Interviewer: The target is a GIY-YIG domain-containing protein from Candidatus Kuenenbacteria, possibly just one domain of it: MSYKVYLLKSELDNTYYIGYTGDIENRLEYHNNGKVKYTSKKKPWRLIGYEEYNKENEARWREYTLKHNANEHYKFIKKVAKI

The starting binder is this nanobody: QVQLQESGGGLVQPGGSLRLSCIASGRTSSIAAMGWFRQVPGKERTFVSGIIWSTGITYYVNSVKGRFTISRDRAKNTVYLQMNSLKPEDTAVYYCAAQLSGSTETYWGQGTQVTVSS

The predicted pose of the binder on its target:
């Protein structure tokens, strides 16, 4: 079982969203069906890429770090979106 | 690569206190976050507390909020965990952990035993 810390890009306005999941296909569908309040106004979303983790708590810790450390946030986007 | 060395574990009675320390060496300029996990035999390591290295923002699992305090000293590349009001369920091996900038790896210390019993 792997966990992914993923990057989405809004097709509506090109903004980014970071999350984590154990099931990326199901989670992307969840976002695009408007079931996540934060992302519902900017659907549809496209999966750009992700980092993988063997353990959920490491993925969750990484996601938290990316959301609260602006330098890591920027580096993650640059790495995953290949820009 | 970073190396992590914990200290401060031991045996303490319920209601007691311990202070854990973790010194980082190596590529310490790249540390993005540090934290503490703990492990009971037969179970996976579980998150306890973390701190964002640059800002000092802290966070905790609910079971330790109000009892444990994480802090850091960036000049010494050291993270601390002050553990107060210790309970038998806090008994575990405590691991220091680090995330480095641009890396997907979690770096681990060797662990320090904390035992809370009468």

Where do they meet?

Designer: On a mostly helical surface. With each chain numbered sequentially, not by an antibody scheme, target W61 is surrounded by binder A33, F37, F47, Y59, A97 and Q99. Binder I52, in the CDR2 loop, lies against target Y64, T65, H68 and N69, while CDR3 makes hydrogen bonds to target E58, T65, E72 and K75. All structures and binding effects here are computed estimates, which only experiments could confirm.

Interviewer: What does Y59F do to the starting design?

Designer: It is predicted to leave binding about the same. Without its hydroxyl, this CDR2 residue loses its hydrogen bond and packing with target W61, though the ring still rests on target Y64. Those W61 contacts appear dispensable. The starting design remains the current lead.

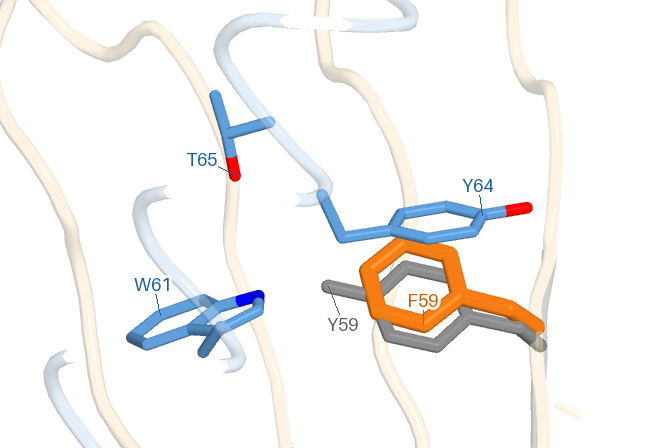
Y59F near target W61, Y64 and T65, with the old side chain in gray, the new one in orange and target residues in blue. Each close-up shows one of several predicted models, with close polar atoms joined by dashes; the text counts only contacts that most of the models share.

Interviewer: How about I52Q+S101G?

Designer: That pair is predicted to impair binding severely, and no reliable bound arrangement emerges. Glutamine puts a polar amide where I52 lies against the target, and glycine removes the CDR3 hydroxyl at a position bonded to target E72 and K75. Either mutation could be responsible, and neither is kept.

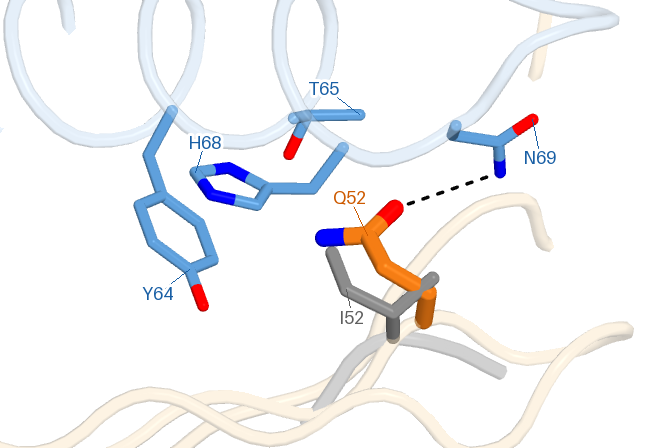
I52Q beside target Y64, T65, H68 and N69.

Interviewer: And I52R by itself?

Designer: It is predicted to diminish binding sharply. The variant cannot be placed with confidence, so its new contacts are unknown. My inference is that the patch running from target Y64 to N69 suits a compact hydrophobic side chain much better than a long, charged one.

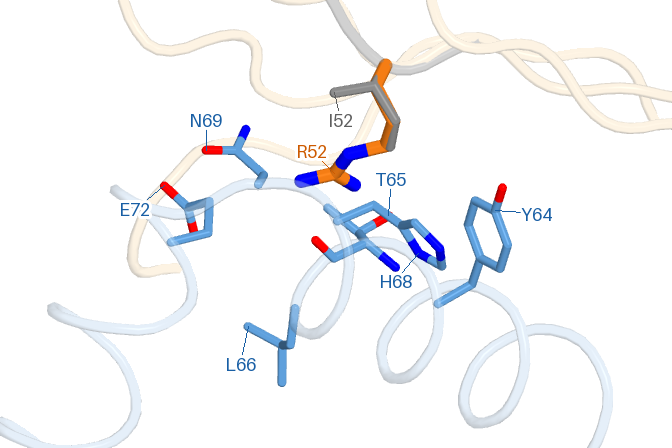
I52R, overlaid on the earlier design's pose, near target Y64, T65, H68 and N69.

Interviewer: What happens with S54D, also in CDR2?

Designer: Predicted binding hardly moves. Serine only grazes target N69, and aspartate does the same, so the added charge seems to find no partner at this edge of the interface. The current lead keeps its serine.

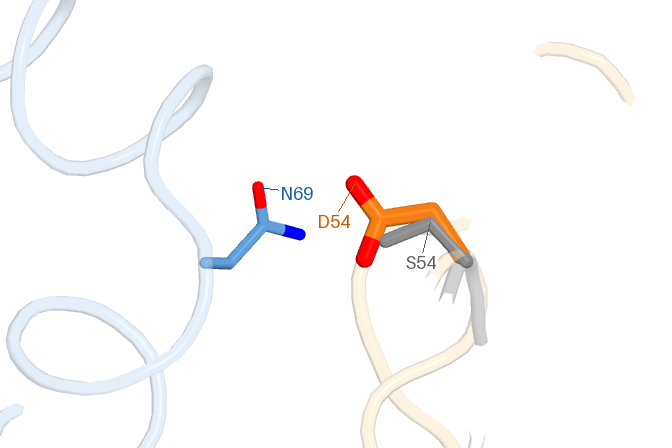
S54D next to target N69.

Interviewer: How does T58Y+Q99I fare?

Designer: It is predicted to impair binding greatly, leaving no trustworthy model of the complex. Binder T58 in CDR2 only brushes target Y64, whereas Q99 in CDR3 lies against target W61 and R62 and hydrogen-bonds to T65. An isoleucine side chain cannot make that bond, but the bulky new tyrosine could also be to blame.

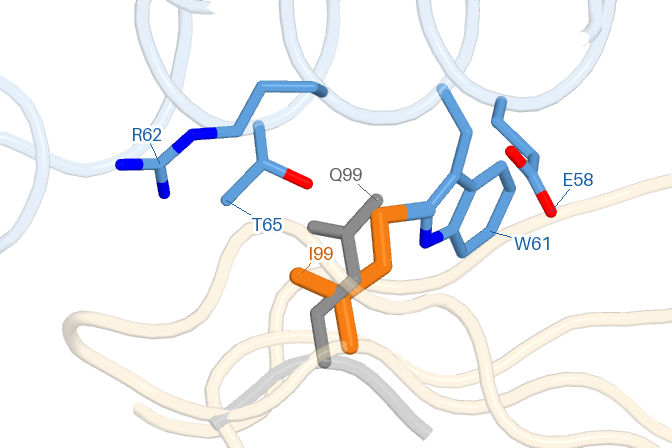
Q99I among target E58, W61, R62 and T65.

Interviewer: What about T106I, in CDR3?

Designer: This mutation is predicted to improve binding. Threonine hydrogen-bonds to target E58; isoleucine gives that up and packs against both E58 and W61. Covering more of the tryptophan's nonpolar surface probably outweighs a polar bond that water can replace. This variant becomes the current lead.

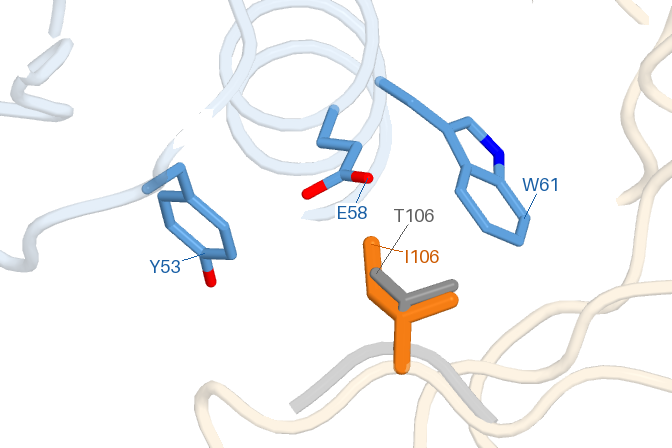
T106I with target Y53, E58 and W61.

Interviewer: On that background, what does A98G+S101I do?

Designer: Together they are predicted to diminish binding drastically, with no dependable pose. Binder A98 has only a glancing contact with target W61, but glycine may loosen the base of CDR3. Isoleucine at 101 offers a hydrocarbon to charged target E72 and K75, where serine makes hydrogen bonds. The effects cannot be separated.

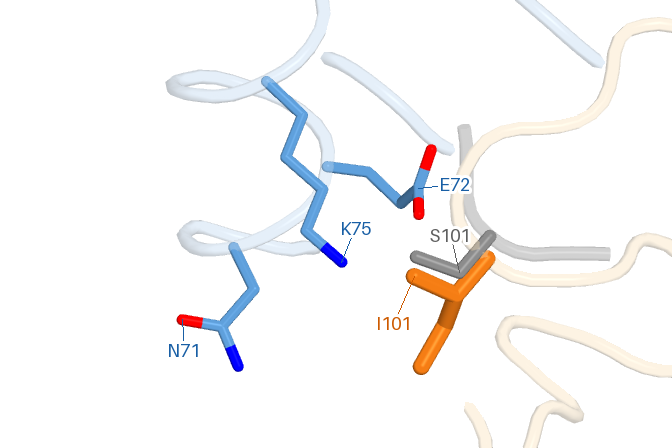
S101I near target N71, E72 and K75.

Interviewer: And A33F+S101E?

Designer: This variant is also predicted to impair binding severely, and its placement is uncertain. Binder A33 in CDR1 sits just within reach of target W61 and T65, so a phenyl ring may not fit. Glutamate at 101 might attract target K75 but repel E72. Both explanations are plausible, and neither is isolated.

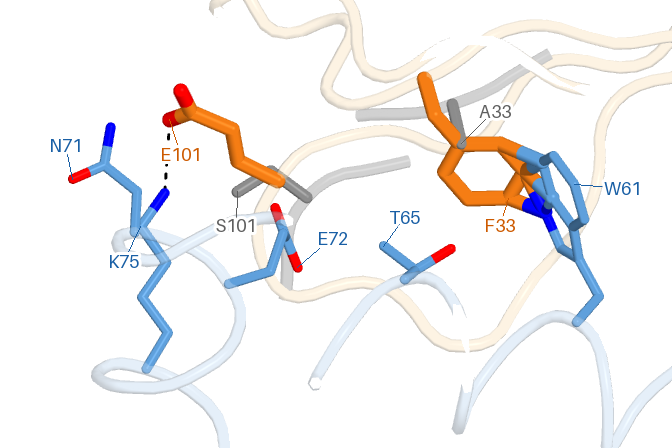
A33F and S101E with target W61, T65, N71, E72 and K75.

Interviewer: What comes of A32R, in CDR1?

Designer: It is predicted to diminish binding greatly. The alanine rests against target E72, so a salt bridge from arginine might seem likely, yet no convincing complex forms in the prediction. Perhaps there is room only for a small residue. A nearby opposite charge is of little use if the side chain cannot fit.

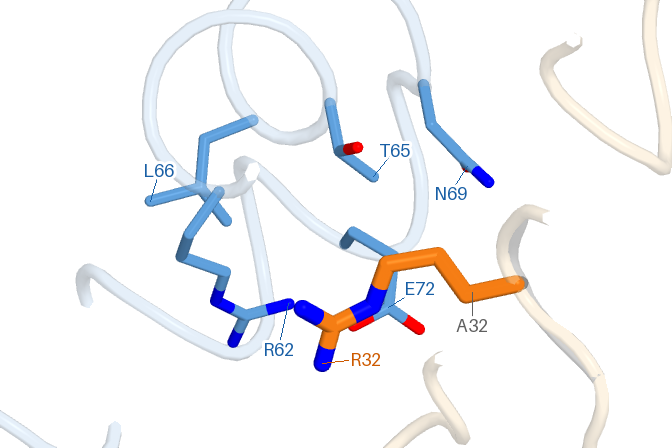
A32R, overlaid on the earlier design's pose, near target R62, T65, L66, N69 and E72.

Interviewer: How does G35M+I52S compare with the current lead?

Designer: It is predicted to impair binding heavily, again without a credible pose. Binder G35 in CDR1 skims target W61, and methionine could crowd that ring. Serine at 52 removes most of the surface that meets target T65, H68 and N69. Glutamine, arginine and serine there all accompany large losses, although only arginine appears alone.

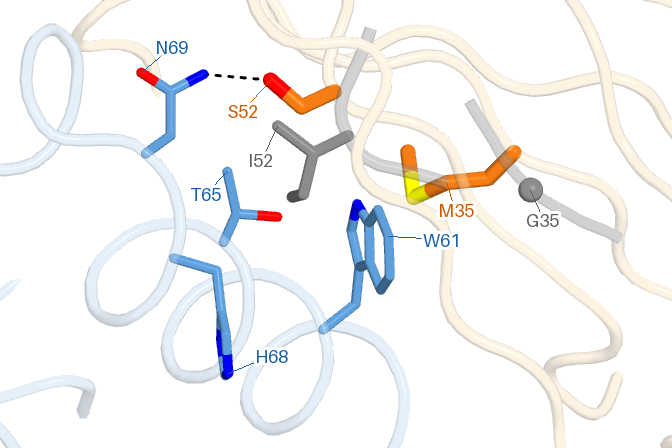
G35M and I52S with target W61, T65, H68 and N69.

Interviewer: What about A97I, at the start of CDR3?

Designer: That is predicted to diminish binding, though less drastically. Both side chains touch target W61, but the surroundings rearrange. Binder A33 gains packing with target W61 and binder F47 with target Y64, while binder Y59 bonds to target T65. Meanwhile binder E44 loses its salt bridge to target K55, and binder I52 and Q99 lose packing on target T65 and R62, respectively. The extra bulk may shift how the nanobody sits, and alanine stays.

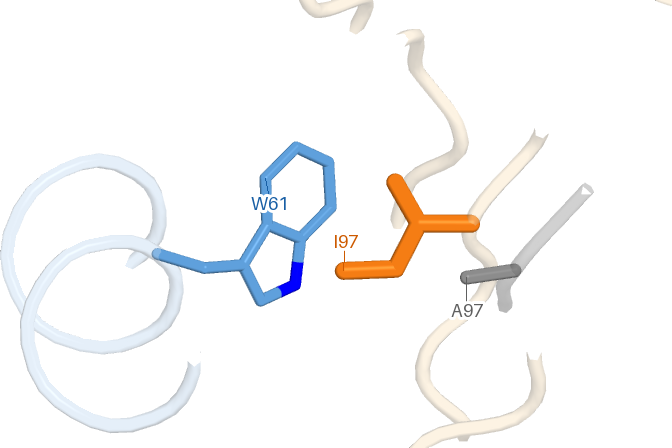
A97I against target W61.

Interviewer: What does G50T do, in CDR2?

Designer: It is predicted to boost binding. Glycine scarcely reaches target W61, whereas threonine hydrogen-bonds to it and packs against both W61 and Y64, apparently filling a gap with a small, partly polar group. Binder A33 and I52 gain packing on target T65 and Y64, respectively, and binder Q99 bonds to target R62. Binder F47 loses its packing on target W61, as does binder T104 on target Y53. G50T joins T106I in the current lead.

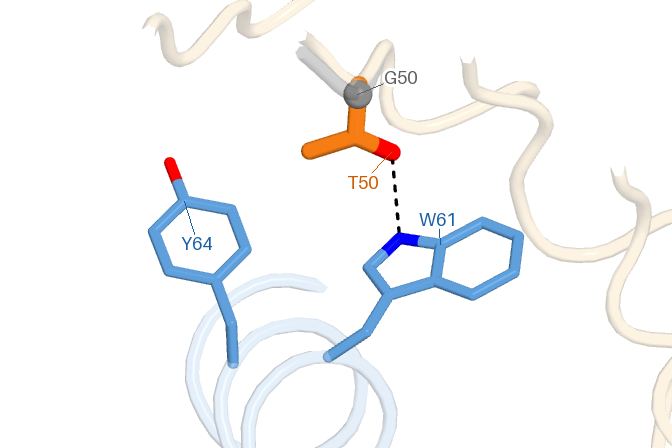
G50T beside target W61 and Y64.

Interviewer: And T55S+T104P?

Designer: The pair is predicted to improve binding, and both mutations enter the current lead. Position 55 in CDR2 has no lasting target contact either way. In CDR3, proline keeps threonine's packing on target E51 and its backbone hydrogen bond to target Y53. Binder S103 gains a backbone bond to target R62, and binder F47 returns to target W61. Proline may hold the loop in a useful shape, but neither mutation can be credited alone.

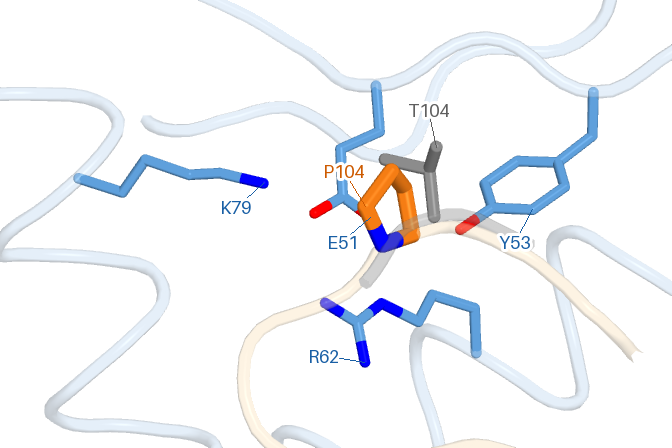
T104P near target E51, Y53, R62 and K79.

Interviewer: What happens when T50G+I106T restores those starting residues?

Designer: The reversal is predicted to impair binding. Glycine gives up the hydrogen bond to target W61 and the packing on W61 and Y64. Threonine at 106 regains its bond to target E58 and still touches W61, but no longer packs against Y53 or E58. Binder Q99 also loses its bonds to target R62 and the W61 backbone, and binder A33 its packing on target T65. That supports keeping T50 and I106.

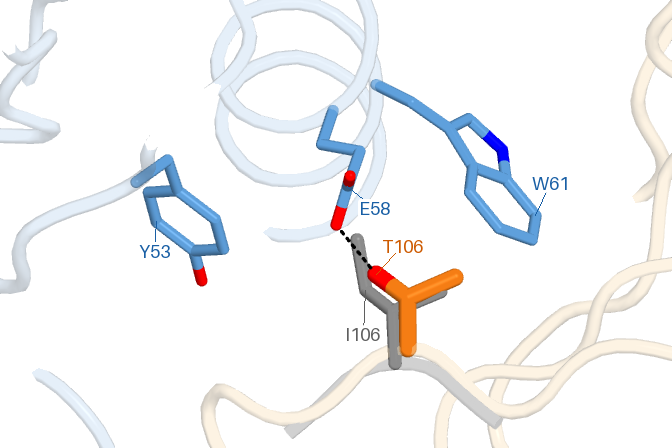
I106T with target Y53, E58 and W61.

Interviewer: How about Y59K?

Designer: No appreciable change in binding is predicted. Lysine lies against target Y64 as tyrosine does, presumably through its hydrocarbon stem, while binder F47 slips off target W61. An aromatic ring seems unnecessary at 59, but the current lead is unchanged.

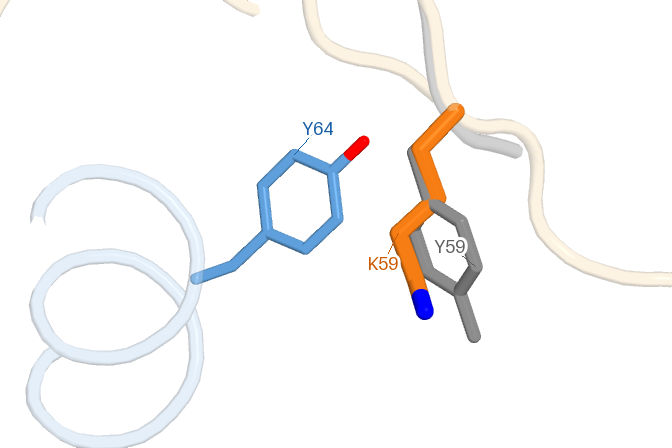
Y59K beside target Y64.

Interviewer: What is the effect of G102R, in CDR3?

Designer: Arginine there is predicted to diminish binding. It retains the backbone hydrogen bond to target E72 and even adds packing on target K75, so the contacts alone do not explain the loss. Repulsion from that lysine, or strain in a turn that suits glycine, might. Glycine stays.

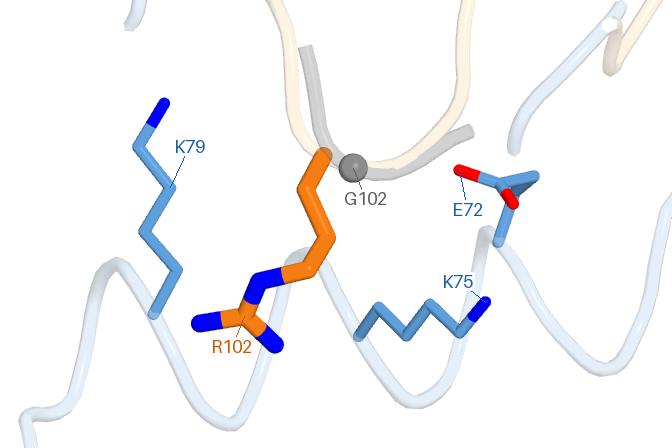
G102R near target E72, K75 and K79.

Interviewer: And S54N+Y59K?

Designer: Binding is predicted to stay much as it is. Asparagine loses the faint touch on target N69, lysine again rests on target Y64, and binder F47 again leaves target W61. Both CDR2 positions look tolerant, and neither mutation is carried forward.

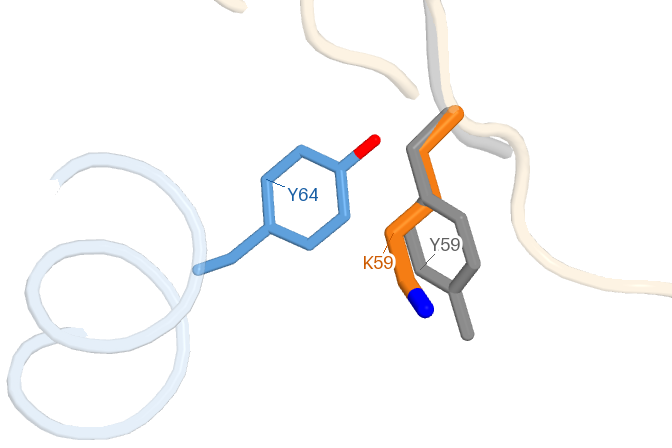
Y59K, from the S54N+Y59K variant, next to target Y64.

Interviewer: What does E105R do?

Designer: This charge reversal is predicted to be roughly neutral for binding, so it is not adopted. Neither side chain at this CDR3 position engages the target consistently, which probably explains the indifference. Binder F47 loses its packing on target W61 without evident cost.

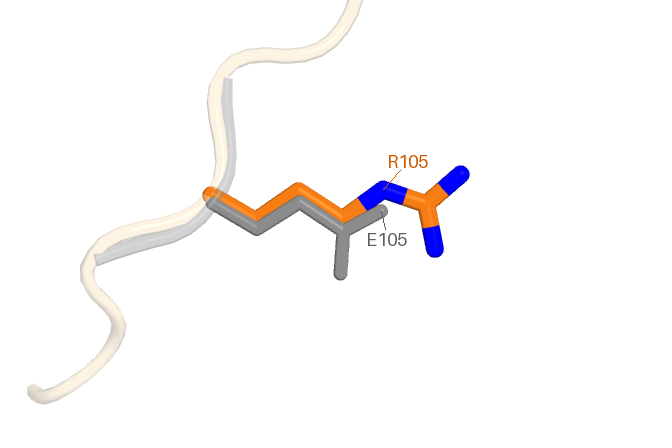
E105R, with no target residue close enough to be drawn.

Interviewer: How does P104M fare?

Designer: Predicted binding is about level with the current lead. Methionine keeps the packing on target E51 and the backbone bond to Y53, and adds packing on target E52 and Y53, while binder F47 comes away from target W61. The added surface may offset proline's lost rigidity, but it brings no net gain, and proline stays.

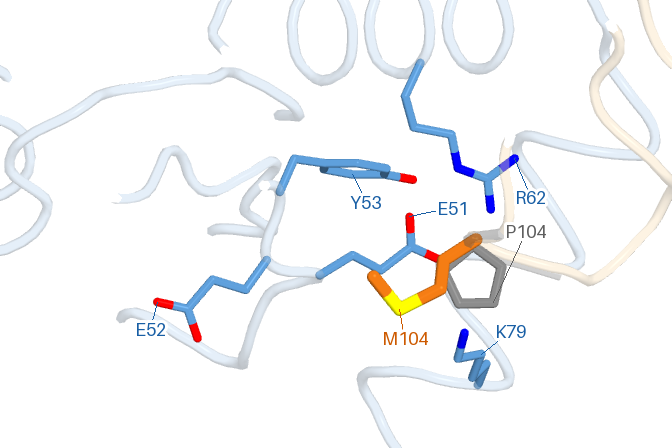
P104M with target E51, E52, Y53, R62 and K79.

Interviewer: Which design comes out best overall?

Designer: The one carrying G50T+T55S+T104P+T106I, which is predicted to improve binding greatly over the start and has a confidently modelled interface. Its sequence is: QVQLQESGGGLVQPGGSLRLSCIASGRTSSIAAMGWFRQVPGKERTFVSTIIWSSGITYYVNSVKGRFTISRDRAKNTVYLQMNSLKPEDTAVYYCAAQLSGSPEIYWGQGTQVTVSS

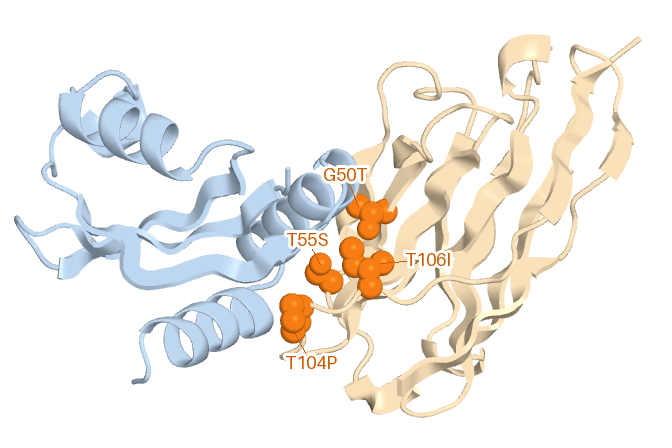
The whole final complex, with the target in pale blue, the binder in pale orange and the side chains that differ from the start as orange spheres.

Interviewer: So what does this target want from a binder?

Designer: The predictions favor a close fit around target W61, which binder F37, T50, A97, Q99 and I106 provide, with a less essential contact from F47. A small hydroxyl-bearing side chain suits binder position 50, and a branched hydrophobic one suits 106. They also favor keeping hydrophobic I52 against target Y64, T65, H68 and N69.

Around that core, the preferred design keeps its polar partners: binder Q99 for target W61, R62 and T65, and binder S101 for target E72 and K75. Every variant replacing either fares far worse, though always with a second mutation present. The CDR3 backbone at 102 to 104 bonds to target E72, R62 and Y53, with glycine preferred over arginine at 102 and either proline or methionine serving at 104.

The predictions argue against arginine at binder 32 or 52 and extra bulk at 97, and less certainly against large residues at 33 and 35. Binder positions 54, 59 and 105 tolerate the substitutions seen here but gain nothing from them. Added size seems to help where it fills a gap beside target W61, and to hurt where a small residue already fits.